Editing a minibinder against a Nocardioides anti-sigma factor antagonist

The target was an anti-sigma factor antagonist from Nocardioides, possibly a single domain of the full protein. Its binding site spanned helices and neighbouring loops, mixing nonpolar surface with polar and charged side chains.

Target sequence: MSVDAEQGSASEPQFAVTVDDRGDVAVVQMSGELDVYTAPALRETLTEQISGSANRVVVDLTGLSFMDSTGLGVLLGTRKAAVAVSKSLAVVSVEGPVMRLISITGLEHVLQVFATVDEAVKPD

Starting binder, 88 residues: GDEEHAERRLKQLLPLERVMRPAAFKARAKKKGGPLTPAEKREVYNSLFPKIFELLRLFAKYKNVDASQFAALSARARELGEEVGRLN

Co-folded model of the target and the binder:
Amino acid sequence: MSVDAEQGSASEPQFAVTVDDRGDVAVVQMSGELDVYTAPALRETLTEQISGSANRVVVDLTGLSFMDSTGLGVLLGTRKAAVAVSKSLAVVSVEGPVMRLISITGLEHVLQVFATVDEAVKPD
Amino acid sequence: GDEEHAERRLKQLLPLERVMRPAAFKARAKKKGGPLTPAEKREVYNSLFPKIFELLRLFAKYKNVDASQFAALSARARELGEEVGRLN
Repeated sequence: MSVDAEQGSASEPQFAVTVDDRGDVAVVQMSGELDVYTAPALRETLTEQISGSANRVVVDLTGLSFMDSTGLGVLLGTRKAAVAVSKSLAVVSVEGPVMRLISITGLEHVLQVFATVDEAVKPD
Repeated sequence: GDEEHAERRLKQLLPLERVMRPAAFKARAKKKGGPLTPAEKREVYNSLFPKIFELLRLFAKYKNVDASQFAALSARARELGEEVGRLN
């Protein structure tokens, strides 16, 4: 059940997105399930970060219990938007169903995928 | 390149997954005799991966998928989803 409907994100087990603003890098972390119903909230947050001051956006998927191909669409679209404004997108994902989905579509050859946030926040 | 290839595969998969996943959830819920928990939905979805591979291989058979071929692939996606839902 949502804790505060006016702020959008629902509480556990519901989808939630938080941003750790580190200046040049924005780390977007999430929990819960990323699907057709929650993808719009993530897309909005990522769009805000791409339009903001950070030159690198790190999307940390490790808190997700579930992700489907709608979530992959958001990641790819965000990467394209970032590249269009000379910014970069990195993804944090560990072994498991989410990484398997990334791999099955070949997106690991397109997305910068790291095992940890510490690795992902480093440029280049 | 790799980005265009991945984009094409994702565009092919998205609408078919939207047929396959509900078919699997519905079939599993019917077998269970009640609604699925979030953990059960994740388990069923993860069991779709071999079938997702099958669908992607069928797309590779067609260089350009027309409406008739897409309808056939959609019917196959529903069948595969139902099969997964009926399994443990």

In the starting model, the binder's first helix ran past target residues Ser69, Leu72, Leu76 and Leu107 and formed salt bridges with the target's Arg79 and Lys80. Its second helix lay against the target's Phe66, Leu101 and Ile104. All structures were predicted, and every effect described here rests on a computed assessment of the interface, not a measurement. Each mutant was made from and compared with the template, meaning the best design up to that point.

The first mutant carried Leu14Asn, and its predicted affinity for the target fell sharply. Leu14, on the binder's first helix, had rested against the target's Ser69. With asparagine there, the binder could not be placed reliably, so there were no new contacts to inspect. Asparagine is close to leucine in size but carries a polar amide, which suggests that the nonpolar character of leucine mattered.

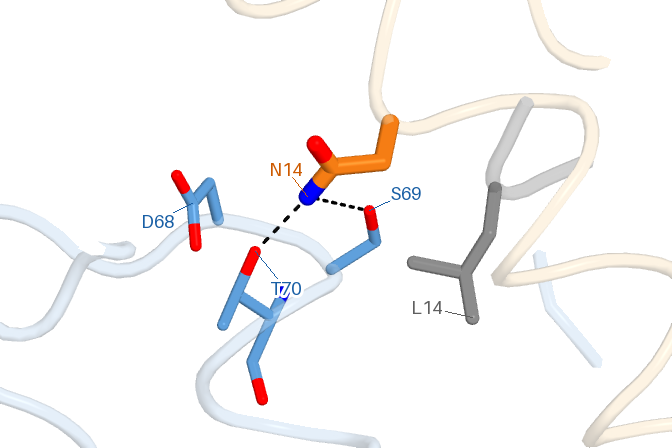
Leu14Asn near target residues Asp68, Ser69 and Thr70, with the old side chain in gray, the new one in orange and the target's residues in blue. Throughout, dashed lines are the polar contacts of just the one model drawn; some don't hold up in repeat predictions, and the text doesn't count them.

According to the model, Glu3Gln probably lowered affinity a great deal. Glu3, near the start of the binder's first helix, had formed a salt bridge with the target's Arg79 and touched Val110. The mutant had no dependable binding arrangement. Because glutamine keeps the shape of glutamate and removes its charge, the pairing with Arg79 was the likely loss.

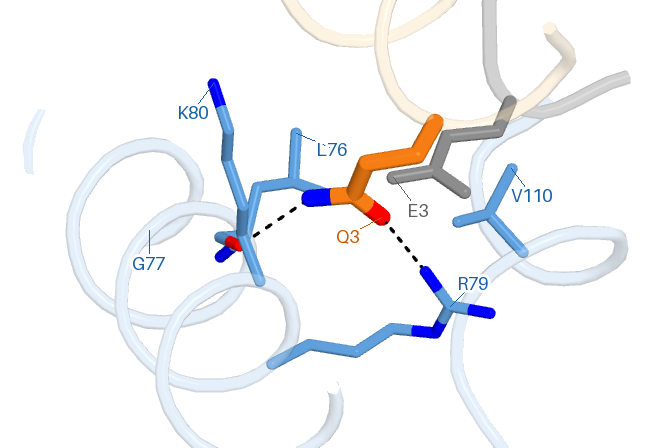
Glu3Gln with target residues Leu76, Arg79, Lys80 and Val110.

Relative to the template, Leu14Arg seemed to disfavor complex formation in the prediction. Where leucine had packed against the target's Ser69, arginine only grazed Ser69, Thr70 and Gly73. The binder also lost the hydrogen bond from its Arg9 to the backbone of target Ile104, and the contact of its Tyr45 with target Asp68. Again a polar side chain appeared to be a poor substitute for this leucine.

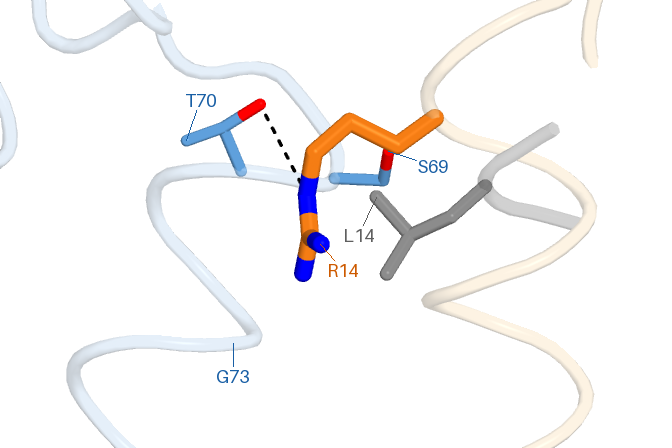
Leu14Arg with target residues Ser69, Thr70 and Gly73.

After Phe49Lys, predicted binding was far better than that of the template. Phe49, on the binder's second helix, had lain against the target's Arg100 and Leu101. In the mutant the binder shifted, and Lys49 formed salt bridges with target Glu33 and Asp35 while touching Phe66. A polar side chain probably suited this acidic loop better than an aromatic ring could.

The shift reached other positions too. Binder residues Arg9, Arg21 and Arg42 gained contacts with target Thr105, Val36 and Tyr37, respectively. Arg21 gave up its salt bridge with target Asp68, and binder Tyr45 its packing against target Phe66 and Asp68. This mutant became the template.

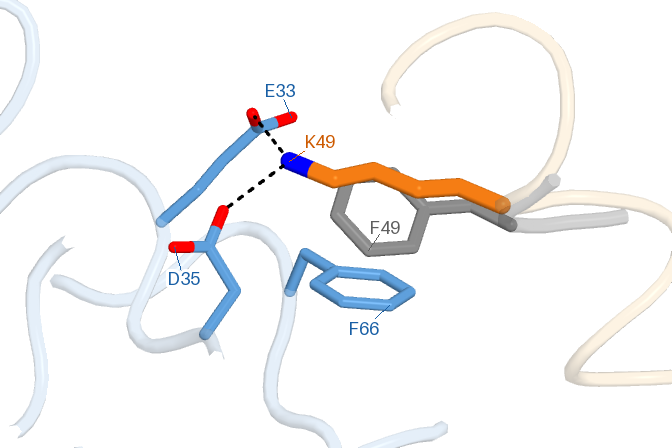
Phe49Lys with target residues Glu33, Asp35 and Phe66, the old binder laid onto the new pose.

Versus the new template, Ala6Lys/Glu17Phe was predicted to bind far worse. On the binder's first helix, Ala6 had touched target Leu107, and Glu17 had hydrogen bonded to the side chain and backbone of target Ser69, despite lying near the like charge of Asp68. No reliable complex emerged for the mutant. Phenylalanine cannot make those hydrogen bonds, and lysine may have fitted poorly beside a leucine, but the effects of the two edits could not be separated.

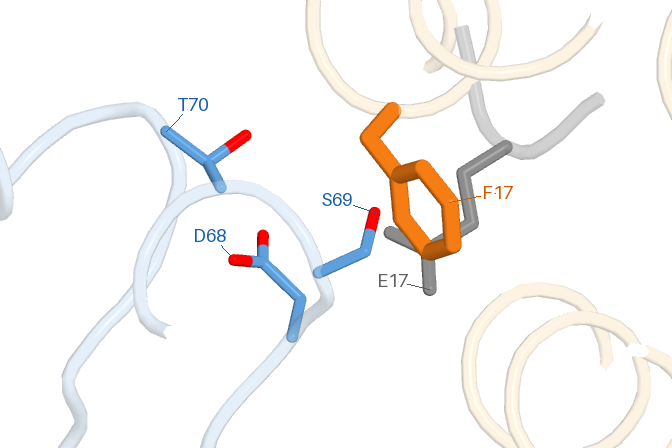
Glu17Phe with target residues Asp68, Ser69 and Thr70, the mutant laid onto the earlier design's pose.

The binder was next modified by Leu56His, and its computed affinity rose. Leu56, on the second helix, had touched the target's Leu101. Histidine kept that contact and also reached target Ile104, while binder Ile52 settled against target Phe66. A side chain that can pack while carrying polar atoms may suit this spot, although the contacts alone did not establish the cause. The edit joined Phe49Lys in the template.

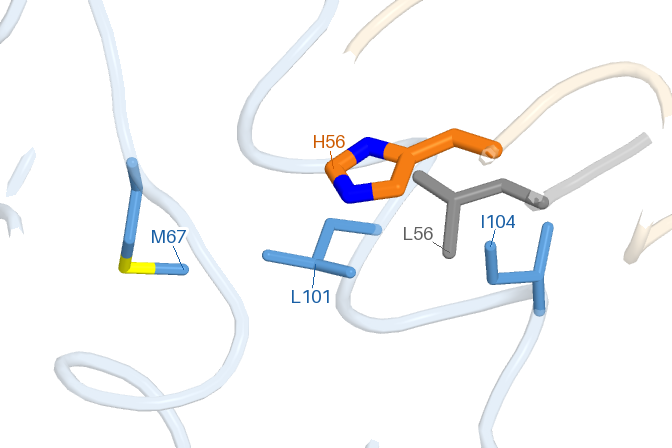
Leu56His with target residues Met67, Leu101 and Ile104.

Per the model, Arg42Asn probably did not alter affinity. Arg42, on the binder's second helix, had leaned on target Tyr37, whereas the shorter asparagine merely brushed target Ser9, Ser11 and Glu12. Binder Arg21 and Tyr45 lost contact with target Val36, and Tyr45 lost a hydrogen bond to target Asp68. These contacts apparently contributed little. The template kept Arg42.

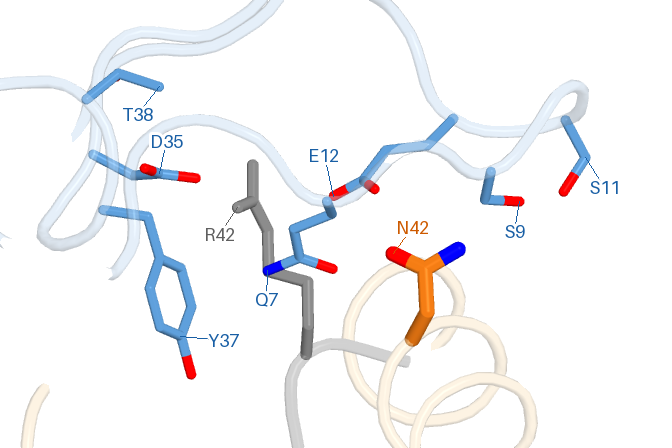
Arg42Asn with target residues including Ser9, Ser11, Glu12 and Tyr37.

Compared with the template, Leu10Phe seemed to leave modelled complex formation unaffected. Leu10, on the binder's first helix, had contacted target Ser69 and Leu72, and the larger ring extended to Gly73 and Leu76 as well. Elsewhere, binder Ala6 gained target Gly106 and binder Leu13 lost target Ser69. This patch appeared to accept either nonpolar side chain without rewarding extra bulk, and the edit was not kept.

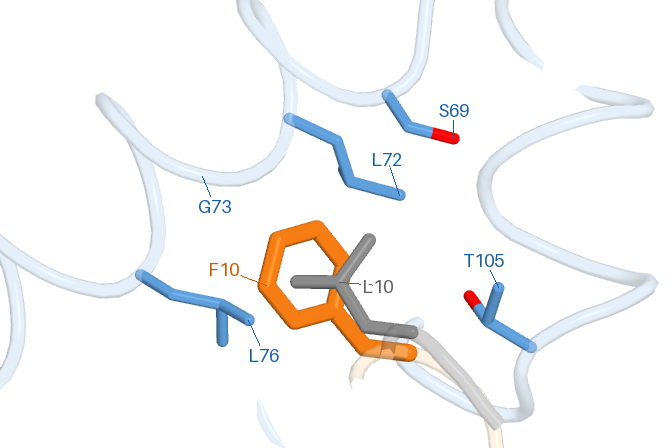
Leu10Phe with target residues Ser69, Leu72, Gly73 and Leu76.

With Arg9Leu, predicted binding was far worse than that of the template. Arg9, on the binder's first helix, had donated a hydrogen bond to the backbone of target Ile104 and lain against Thr105. Leucine still touched Thr105 but had no side-chain donor. The binder shifted, and its Leu13 left target Ser69. The hydrogen bond probably helped hold the helix in place in a way that packing alone could not.

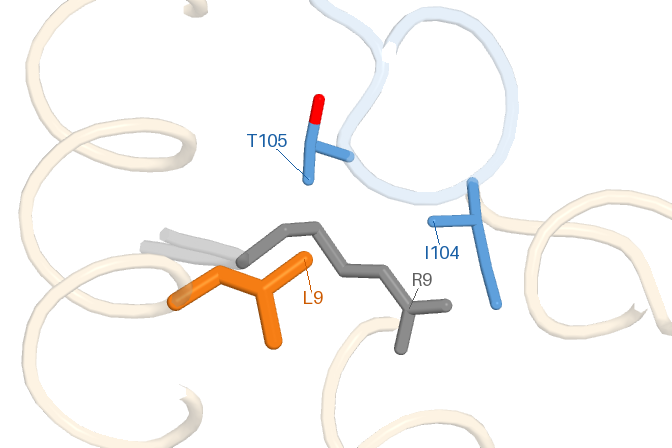
Arg9Leu with target residues Ile104 and Thr105.

Set against the template, Arg21Leu was predicted to bind about equally well. Arg21, farther along the binder's first helix, had touched target Val36, while leucine found no lasting partner. Binder Tyr45 gained a hydrogen bond to the backbone of that same valine. Either this offset the loss or the arginine contact had been minor. The template was unchanged.

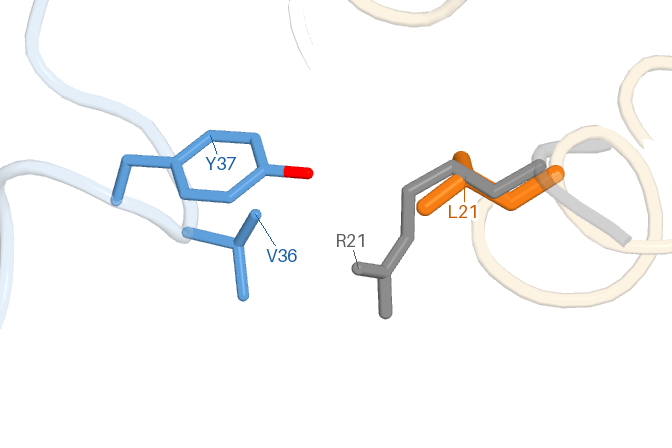
Arg21Leu with target residues Val36 and Tyr37.

Phe53Arg/His56Gln modified the binder's second helix, and computed affinity held steady. Phe53 had packed against target Phe66 and Pro97. Arginine retained Phe66 and exchanged the proline contact for a hydrogen bond to the backbone of target Ser65. At binder position 56, glutamine kept target Leu101 but not Ile104. Gains and losses may have balanced, or each may have been small. Neither edit was carried forward.

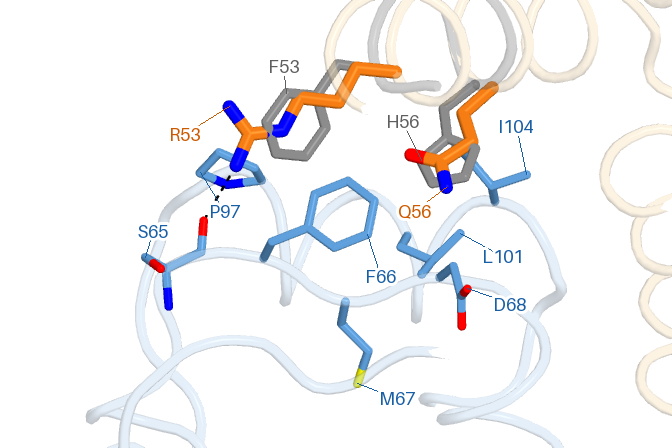
Phe53Arg/His56Gln with target residues including Ser65, Phe66, Pro97, Leu101 and Ile104.

In the model, the reversion Lys49Phe probably lowered affinity by a wide margin. Lysine's salt bridges with target Glu33 and Asp35 disappeared along with its contact with Phe66, and the ring lay against target Pro97 instead. Binder Tyr45 also lost target Val36. This supported the inference that position 49 needed a polar group to engage the acidic loop, even with binder His56 present. Lys49 stayed.

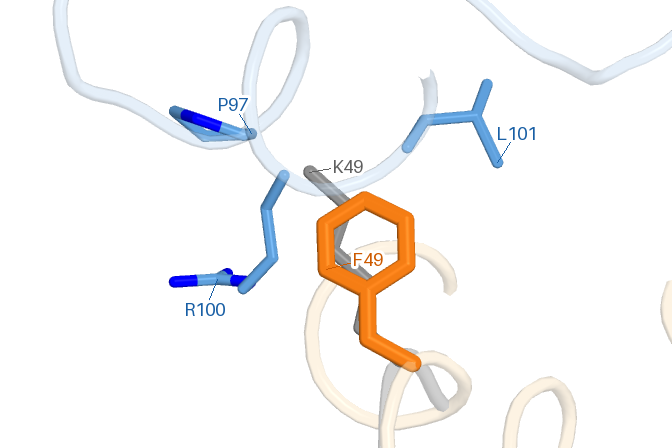
Lys49Phe with target residues Pro97, Arg100 and Leu101, the old binder laid onto the new pose.

Relative to the template, Ala6Ser appeared to make no real difference to predicted complex formation. Serine preserved alanine's contact with target Leu107 and added a hydrogen bond to the backbone of Gly106. Binder Leu10 also reached Leu107, while binder Asp2 lost target His109. A new hydrogen bond often replaces one with water, which may explain the lack of gain. The template kept alanine.

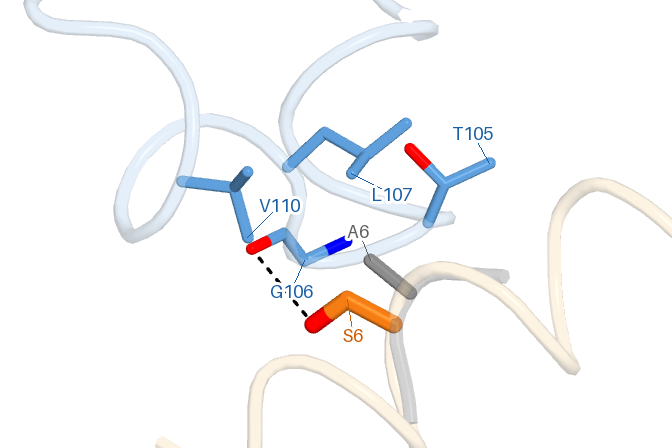
Ala6Ser with target residues Thr105, Gly106, Leu107 and Val110.

Modelled binding after Glu7Asp/Phe53Trp was on par with that of the template. On the binder's first helix, the shorter aspartate maintained the salt bridge with target Lys80. On the second, tryptophan kept target Phe66 and Pro97, touched Ser65 and hydrogen bonded to the backbone of Met67. Binder Tyr45 and His56 also gained contacts, but binder Arg57 came near the like charge of target Arg100, possibly cancelling any benefit. Neither edit was retained.

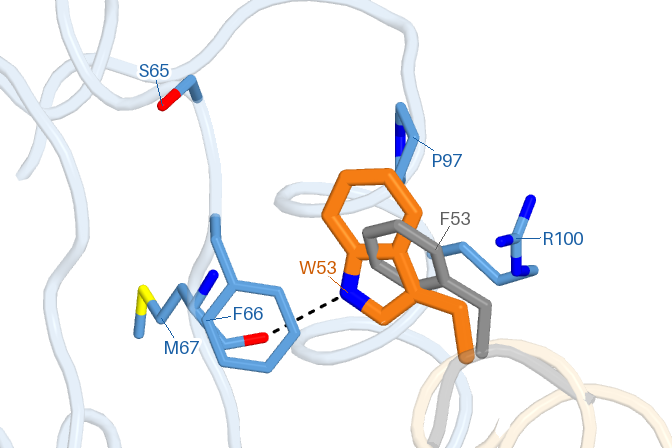
Phe53Trp with target residues Ser65, Phe66, Met67, Pro97 and Arg100.

Versus the template, Phe53Arg alone was expected to bind about as well. As before, arginine touched target Phe66 and bonded to the backbone of Ser65, giving up Pro97. Its long side chain could apparently stand in for the ring, and the result implied that His56Gln had also been roughly neutral in the earlier pair. The template kept Phe53.

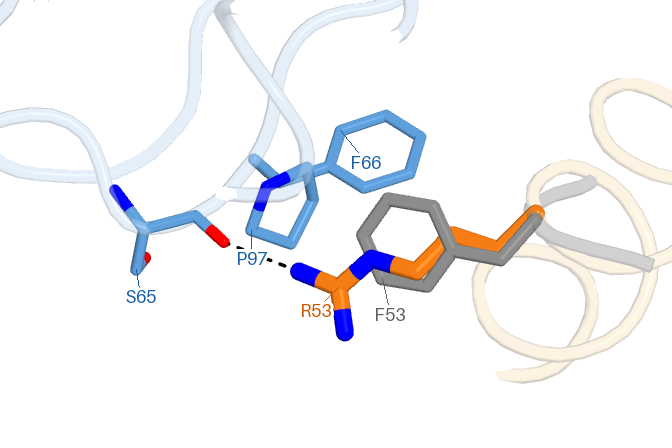
Phe53Arg with target residues Ser65, Phe66 and Pro97.

Pro15Ala/Ser74Ala changed the binder's first and third helices, and predicted affinity rose. Neither position made a persistent contact with the target before or after. Elsewhere, binder Ala6 gained target Gly106 and binder Leu10 gained target Thr105 and Leu107, while binder Asp2 and Leu13 lost target His109 and Ser69, respectively. Alanine favors helices more than serine does, and much more than proline, so the binder may have presented its first helix better. Neither edit was tested alone, and both entered the template.

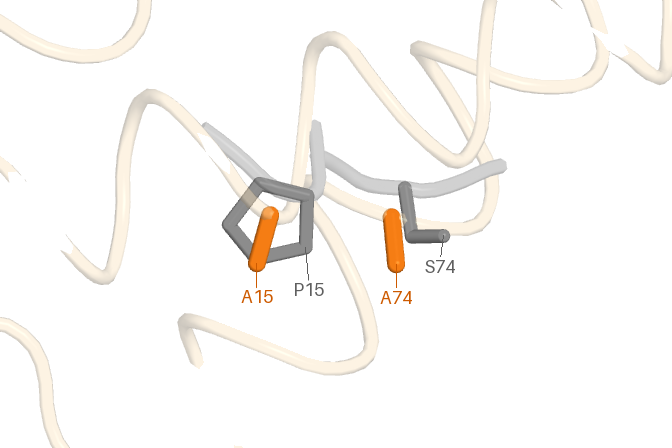
Pro15Ala/Ser74Ala, with no target residue close enough to be drawn.

By the model's estimate, Ala6Gln probably left affinity unchanged. Glutamine touched target Gly106 and Leu107, just as alanine had. Together with the serine mutant, this suggested that binder position 6 accepted uncharged side chains of different lengths. The edit was not adopted.

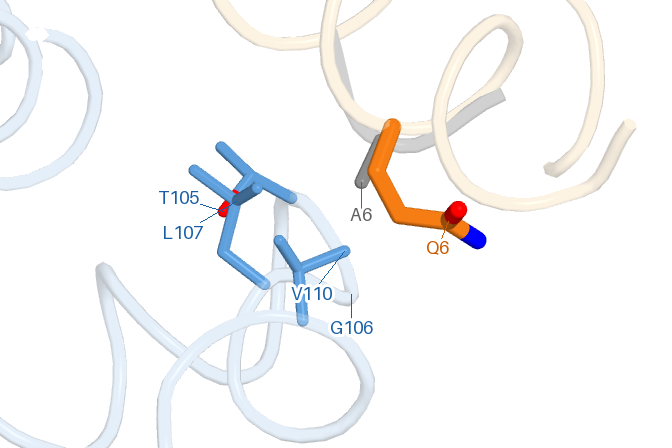
Ala6Gln with target residues Thr105, Gly106, Leu107 and Val110.

Relative to the template, Lys49Gln seemed to leave predicted complex formation unaffected. Glutamine replaced the salt bridges to target Glu33 and Asp35 with a hydrogen bond to Glu33, and stayed against Phe66. Binder Arg42 now paired with target Asp35, binder Asp2 regained target His109, and binder Leu10 lost target Leu107. A neutral hydrogen bond donor thus appeared sufficient at position 49, perhaps helped by the arginine taking over a salt bridge. The template kept lysine.

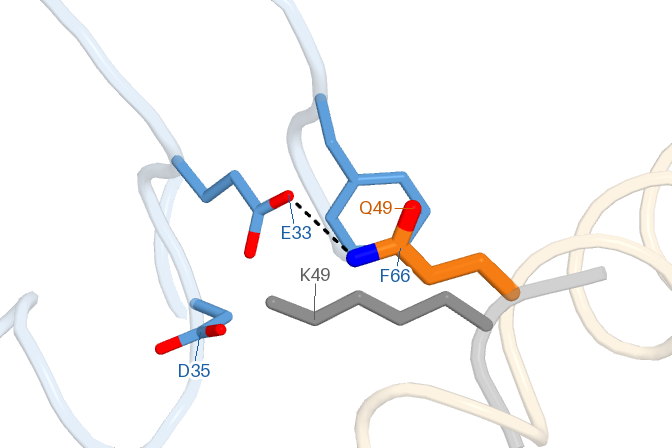
Lys49Gln with target residues Glu33, Asp35 and Phe66.

The best design overall carried Pro15Ala/Phe49Lys/Leu56His/Ser74Ala. It was predicted to bind far better than the starting binder, and its interface was modelled with confidence.

Final sequence: GDEEHAERRLKQLLALERVMRPAAFKARAKKKGGPLTPAEKREVYNSLKPKIFELHRLFAKYKNVDASQFAALAARARELGEEVGRLN

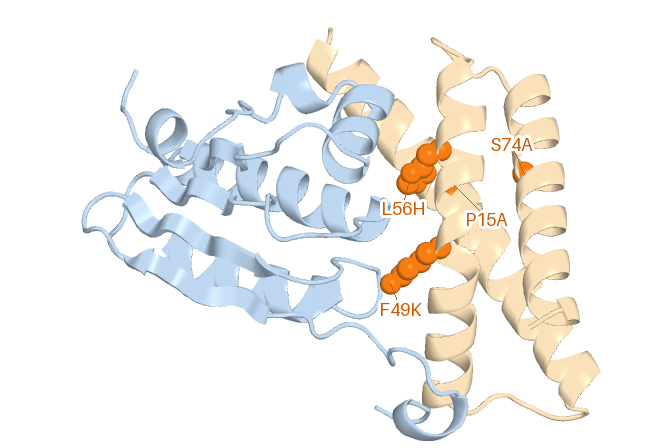
The whole final complex, with the target in pale blue, the binder in pale orange and the side chains that differ from the start as orange spheres.

On the binder's first helix, the predictions favored an acidic residue at position 3 facing target Arg79, arginine at 9 reaching the backbone of target Ile104, and leucine at 14 against target Ser69. Leucine or phenylalanine served at position 10 beside target Leu72, and either acidic residue at 7 paired with target Lys80. Binder Glu17, hydrogen bonded to target Ser69, seemed worth keeping, though it was never edited alone.

On the second helix, the predictions favored a long hydrogen bond donor, lysine or glutamine, at position 49 beside target Glu33 and Asp35. They preferred histidine to leucine at 56, beside target Leu101, with glutamine apparently tolerated. Away from the interface, the alanines at 15 and 74 were favored as a pair. Binder positions 6, 21, 42 and 53 accepted the single edits tried, and added contacts did not by themselves improve predicted binding. The choices to avoid were phenylalanine at 49, loss of the charge at 3, leucine at 9, asparagine or arginine at 14, and the combination Ala6Lys/Glu17Phe.